# Designing a minibinder against a Paracoccus DUF6314 protein

A protein surface that mixes oily and charged side chains asks a binder to cover the former without stranding the latter. The site on this DUF6314 domain-containing protein from Paracoccus is such a surface, built from strands and loops. No experimental measurements are used: structures and binding effects alike are computational predictions.

Target sequence: MELHDLLTGEWRFGRHASSGERFDGTARFSPMPGGALHYHEQGRITFQNGGSSTFFRDYIYIIRDNLLTVQFQDGRLFHQVALDRHGDEWTGAGHHLCVADDYATTYLIAPGRLRITHDVAGPKKAYRLETEYRCAG

Starting 94-residue binder: MASDRPISADVPRIDEDDPLSVEVEADDDEITVRVRYPGGTVTFRFPYIVEYTDKTLVAVSARVNDDGDLEVTFTFEDENGYTDPFGLVLPNPR

The predicted pose of the binder on its target:
Amino acid sequence: MELHDLLTGEWRFGRHASSGERFDGTARFSPMPGGALHYHEQGRITFQNGGSSTFFRDYIYIIRDNLLTVQFQDGRLFHQVALDRHGDEWTGAGHHLCVADDYATTYLIAPGRLRITHDVAGPKKAYRLETEYRCAG
Amino acid sequence: MASDRPISADVPRIDEDDPLSVEVEADDDEITVRVRYPGGTVTFRFPYIVEYTDKTLVAVSARVNDDGDLEVTFTFEDENGYTDPFGLVLPNPR
């Protein structure tokens, strides 16, 4: 199954931040003109102090061969990862150096399963986000 | 502290055609969002999340979405101009 088909559709996810925040919600990858995917997530964030709120985010996913490019909605680059296929799984990691900050993003994409890890390390910030997705429904 | 606190029943509902003015104040570990509309002002507070602790807020906007809820969108930039929009869906007053 091709990457576009593996991603397209509805997902449930849990996300943990190294600072203690937790996110639980749903995400959808929807086809756009030109073969891109609009990514929309929404759900509840649980803060370190136990409070919670409803949140949402949007990105644009562009897939060319094995290269996954993720943009903010204004078209500016968020990150880019080249993926390798092993059986039914696609995996890969990429680095995005932003001045002094290192943004490392790791993907695992398989039928009904998606995992995204962000590791950010710099002089003024350091954190890790780990998101585990399962097909909704 | 941080919550999706229910909007007071004494504050009128925000109409989708209402002009909205959004103000954001950040201090210590909290963000305060005030949405002003003809019927009044609604206020929300939540703590910073780690993704935005050293980014600059460069824009904030609000609208009533198709479900009738209040959507507030924050646009953050880091020192290289990379933007990272983040949204909250907040209950509309009765």

The starting design has no reliable modelled pose. Each variant is made from, and compared with, the best design so far, called the reference. All replacements are in the binder, and target residues are marked as such.

## Phe46Val + Val89Ile

Both residues lie in strands, with no dependable starting contacts. The pair is predicted to be helpful and becomes the reference. Ile89 forms a backbone hydrogen bond with target Thr54 and packs against target Thr54 and Phe56, while Val46 makes no lasting contact. This suggests pairing between strands, though neither replacement can be credited separately.

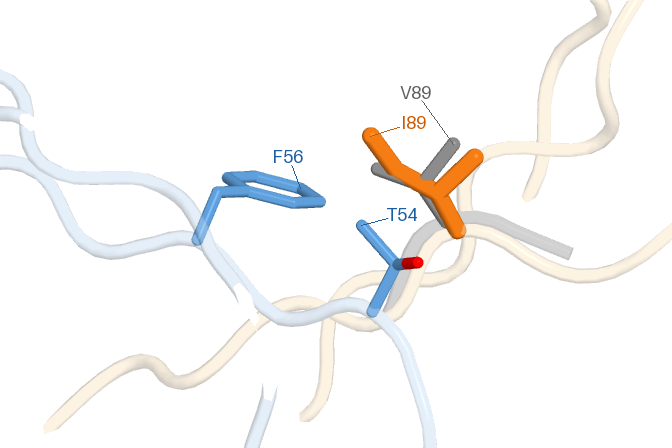
Val89Ile beside target Thr54 and Phe56, with the old side chain gray, the new one orange and target residues blue. The close-ups each come from a single predicted structure, whose polar contacts are dashed; a bond that most other predictions lack is treated as absent in the text.

## Ser8Gly + Ile49Gln

Ser8 has no stable contact, whereas loop residue Ile49 rests against target Glu21, Phe23, Ile45 and Phe47. Together the replacements are predicted to be very harmful and are discarded. No reliable pose remains. A polar amide may weaken packing on this mostly hydrophobic patch, but any such cost could depend on the rest of the binder.

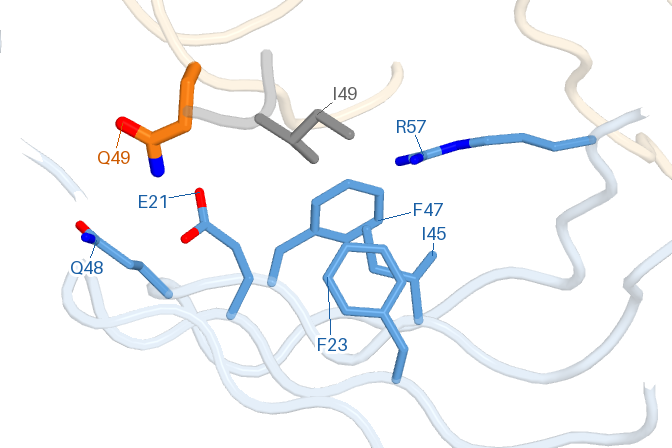
Ile49Gln, overlaid on the earlier pose, near target Glu21, Phe23, Ile45 and Phe47.

## Phe86Gly + Leu90Ala

In the binder's last strand, Phe86 packs against target Phe55 and Leu90 grazes target Ser53. Shrinking both is predicted to be severely harmful, so the reference stands. The pose becomes uncertain, plausibly because an aromatic contact disappears and glycine loosens the strand.

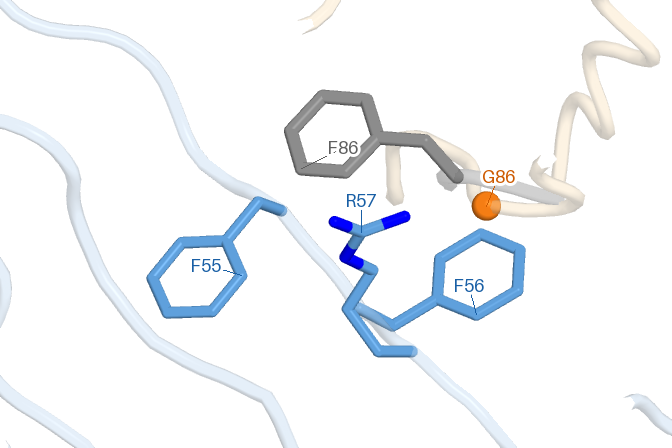
Phe86Gly with target Phe55, Phe56 and Arg57.

## Ser8Gly + Val50Ala

Ser8 is still free of steady contacts. Loop residue Val50 touches target Ser19 and Tyr127, and its backbone hydrogen-bonds to target Glu21. This combination is predicted to be helpful and is adopted. Ala50 keeps the hydrogen bond and the tyrosine contact, and binder Val46 now reaches target Phe47. The smaller side chain may let the loop settle, although Gly8 could also contribute.

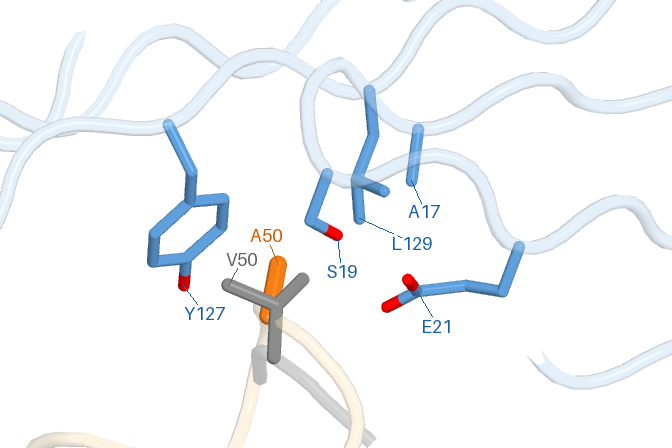
Val50Ala with target Ser19, Glu21 and Tyr127.

## Tyr48Arg

Tyr48 sits in a loop without consistently touching the target. Its replacement is predicted to be harmless but brings no gain, and is not kept. Arg48 is equally unengaged, which probably explains the indifference.

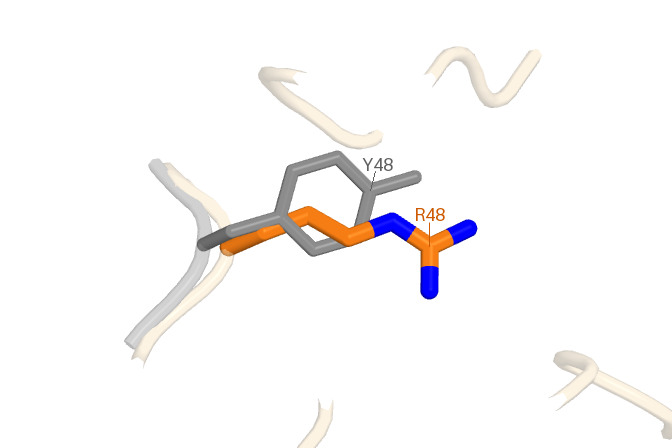
Tyr48Arg, with no target residue close enough to draw.

## Asp10Pro

Asp10, another loop residue, has no regular target partner. Proline is predicted to be harmful here, and aspartate stays. Pro10 makes no steady contact either, yet the interface shifts: binder Ala50 loses target Tyr127, while binder Tyr82 and Pro85 gain target Phe78 and Phe72, respectively. Any effect appears indirect.

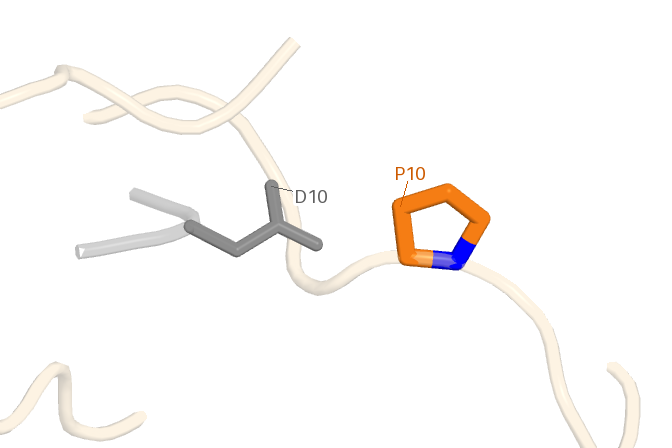
Asp10Pro, with the old binder overlaid on the new pose and no target residue close enough to draw.

## Arg36Thr

Arg36 belongs to a strand and has no persistent target contact. The replacement is predicted to be harmful and is dropped. Thr36 also lacks a partner, so the contacts do not explain the result.

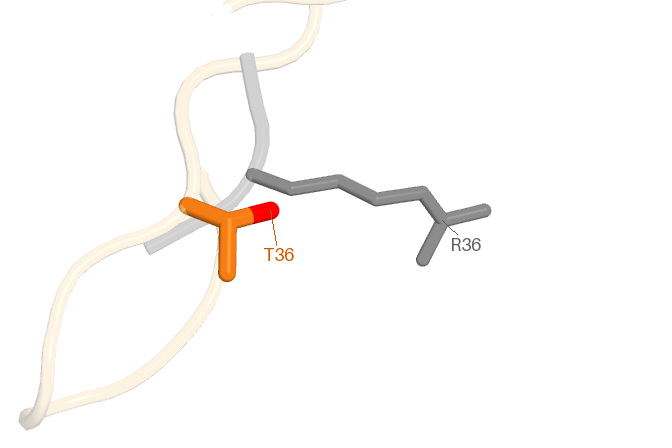
Arg36Thr, with no target residue within drawing range.

## Ile49Leu + Asn80Thr

Ile49 covers target Glu21, Ile45 and Phe47, and loop residue Asn80 touches target Cys98. The computed effect is harmful, leaving the reference unchanged. Both new residues retain those partners and Leu49 adds target Phe23, but binder Glu51 loses target Leu129. Altered side-chain shape may displace neighbours even when local packing survives.

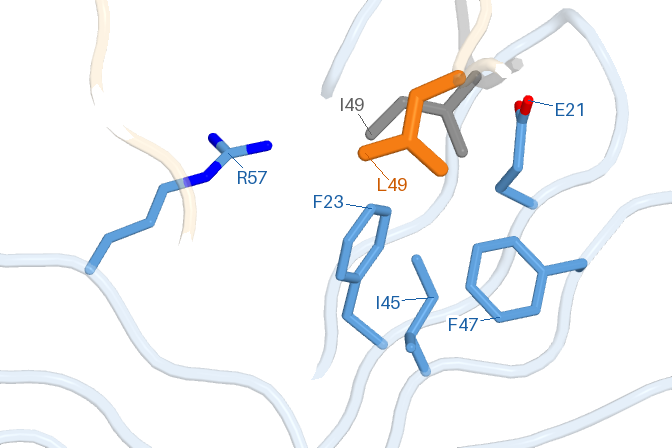
Ile49Leu with target Glu21, Phe23, Ile45 and Phe47.

## Arg5Ile + Tyr48Arg + Pro93Glu

Of these residues, only Arg5 reaches the target, brushing its Ser52. The trio is predicted to be helpful and is carried forward. Ile5 and Glu93 have no steady contacts, Arg48 skims target Gln48, and binder Ile7 gains packing on target Ser53. Since Tyr48Arg alone makes no difference, the benefit probably involves one or both of the others.

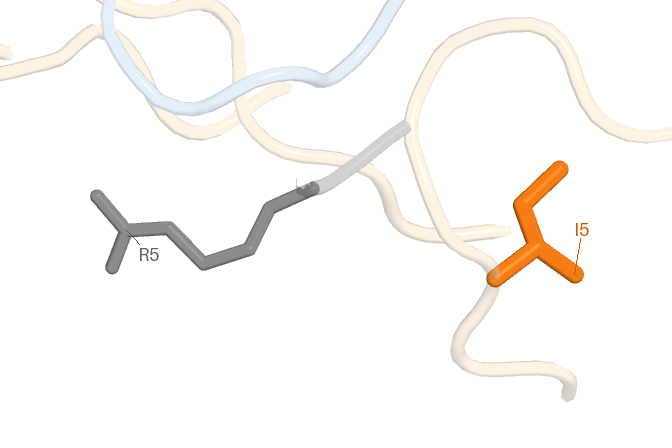
Arg5Ile, with the old binder overlaid on the new pose and no target residue close enough to draw.

## Pro85Ile

Pro85, in the last strand, lightly touches target Arg57. Isoleucine is predicted to be helpful, giving a new reference. It only grazes target Arg57 and Gln73, so the likelier explanation is conformational: proline lacks a backbone NH and disrupts strands, whereas beta-branched isoleucine favors them.

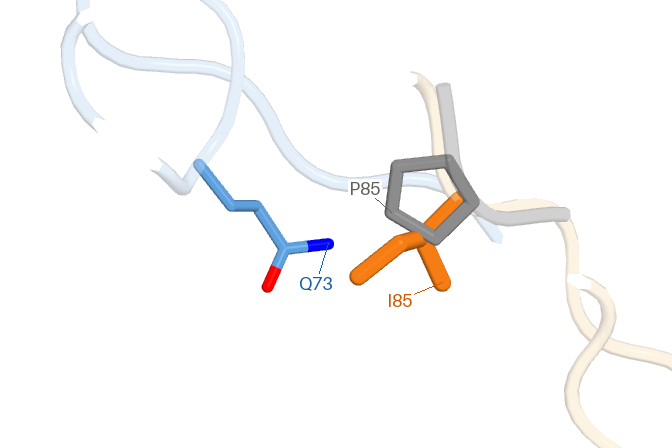
Pro85Ile beside target Gln73.

## Val46Tyr + Glu51Ala + Glu79Leu

Val46 packs against target Phe47, and Glu79 against target Val99. Loop residue Glu51 forms a salt bridge with target Arg57 and lies against target Tyr127 and Leu129. The set is predicted to be highly harmful and is rejected. The model no longer finds a dependable pose. Removing the salt bridge and crowding position 46 are both plausible causes.

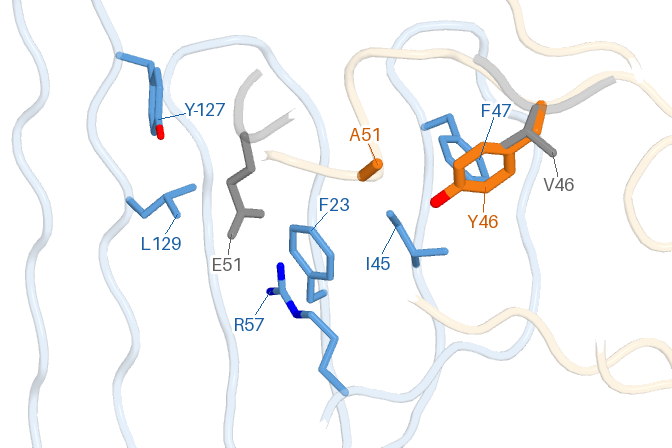
Glu51Ala and Val46Tyr, overlaid on the earlier pose, near target Phe47, Arg57, Tyr127 and Leu129.

## Tyr37Arg

Strand residue Tyr37 does not regularly meet the target. Arginine is predicted to be harmless, with no advantage, so tyrosine remains. The new charge finds no target partner, consistent with a position outside the interface.

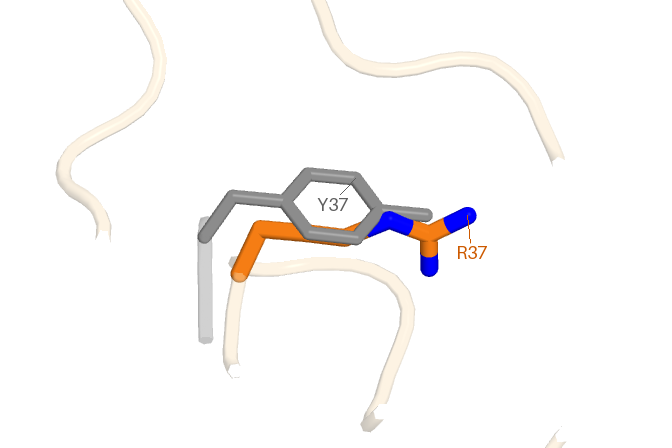
Tyr37Arg, with no target residue near enough to show.

## Ser3Thr + Tyr37Arg + Ile49Gln

Ser3 and Tyr37 lack steady contacts, while Ile49 lies on target Glu21, Ile45 and Phe47. The predicted effect is neutral, and the reference is retained. Gln49 keeps the same partners, perhaps through its methylene groups. Its earlier failure alongside Ser8Gly therefore seems to depend on context.

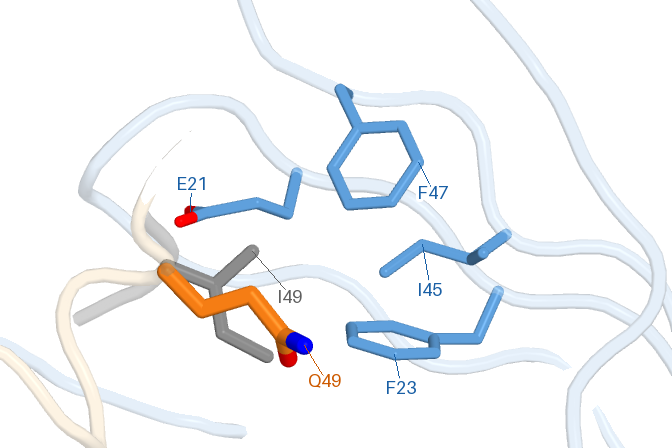
Ile49Gln with target Glu21, Phe23, Ile45 and Phe47.

## Glu51Arg + Phe86Val

Both original residues engage target Arg57, Glu51 by a salt bridge and Phe86 by packing. Glu51 also touches target Tyr127 and Leu129, and Phe86 target Phe55. Replacing them is predicted to be very harmful, and neither change is kept. No trustworthy pose emerges. Arg51 would put like charges together and valine would cover less surface, but the effects cannot be separated.

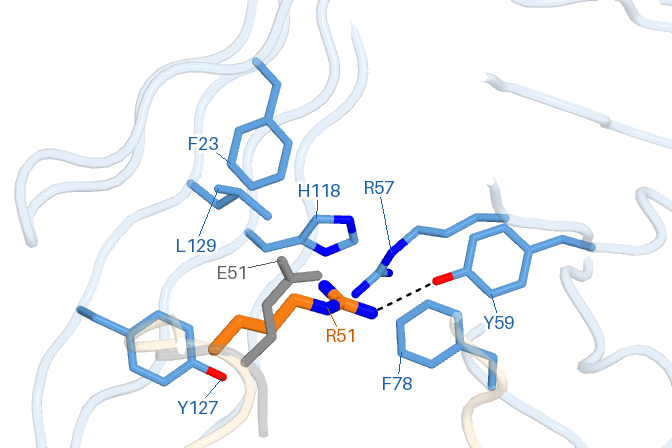
Glu51Arg with target Arg57, Tyr127 and Leu129.

## Ser3Thr + Asp10Pro + Ile49Gln

Again only Ile49 has steady partners: target Glu21, Ile45 and Phe47. This variant is predicted to be harmless but no better, and is set aside. Gln49 loses the glutamate contact while holding the hydrophobic ones. The earlier penalty for Asp10Pro is not evident in this background.

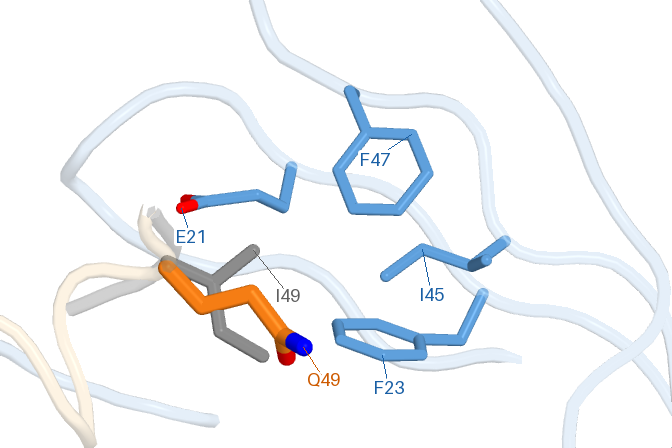
Ile49Gln near target Phe23, Ile45, Phe47 and Glu21.

## Leu88Phe

Leu88 packs from the last strand onto target Phe55. This single replacement is predicted to be strongly harmful, so leucine stays. Phe88 still meets that residue, but binder Tyr52 loses its hydrogen bond to target Arg57, binder Ile7 leaves target Gly51, and binder Tyr82 leaves target Arg76. The bulkier ring probably pushes the surfaces out of alignment.

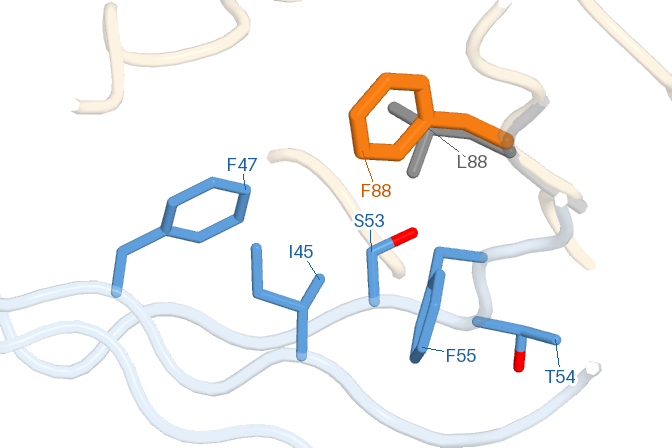
Leu88Phe with target Ile45, Phe47 and Phe55.

## Ile49Ala + Glu79Pro

Ile49 contacts target Glu21, Ile45 and Phe47, and loop residue Glu79 contacts target Val99. The pair is predicted to be markedly harmful and is not adopted. Ala49 reaches only the glutamate, while Pro79 keeps its partner and binder Asn80 gains target Cys98. Uncovering the hydrophobic patch is a likely cost, though proline may also strain its loop.

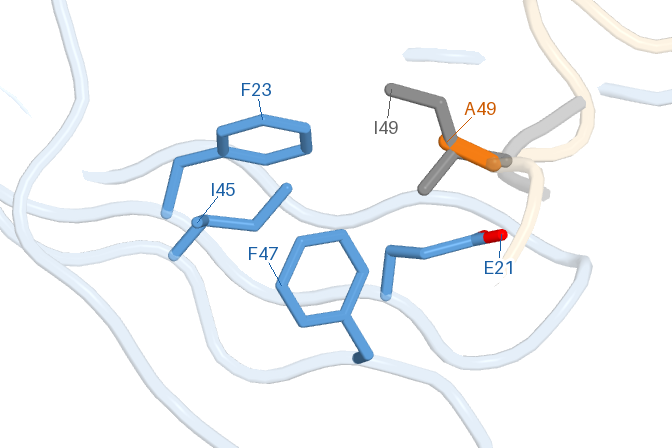
Ile49Ala with target Glu21, Phe23, Ile45 and Phe47.

## What this target wants

The best design is the Pro85Ile variant, which also carries Arg5Ile, Ser8Gly, Phe46Val, Tyr48Arg, Val50Ala, Val89Ile and Pro93Glu. It is predicted to be far better than the start, with a confidently modelled interface.

Final sequence: MASDIPIGADVPRIDEDDPLSVEVEADDDEITVRVRYPGGTVTFRVPRIAEYTDKTLVAVSARVNDDGDLEVTFTFEDENGYTDIFGLILPNER

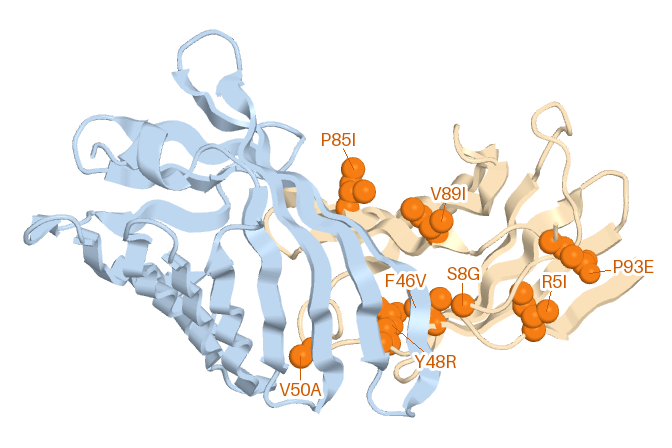
The final complex, with the target pale blue, the binder pale orange and side chains that differ from the start as orange spheres.

The predictions favor a binder strand paired with the target's, with Gly87 and Ile89 making backbone hydrogen bonds to target Phe56 and Thr54, respectively. Along it, they favor strand-forming isoleucine at 85, and aromatic Phe86 and moderately sized Leu88 against target Phe55.

Nearby, binder Ile7, Val46, Pro47 and Ile49 cover target Phe47. Position 49 appears to need enough length to reach target Ile45 and Phe47, with isoleucine the most dependable choice, while small alanine suffices at 50. Acidic Glu51 and hydrogen-bonding Tyr52 complement target Arg57, and binder Asp54 pairs with target Lys125.

The predictions most clearly disfavor phenylalanine at binder position 88. They also argue against removing the acid at 51, shrinking 86, or putting alanine at 49 or tyrosine at 46, although that evidence comes only from combined replacements.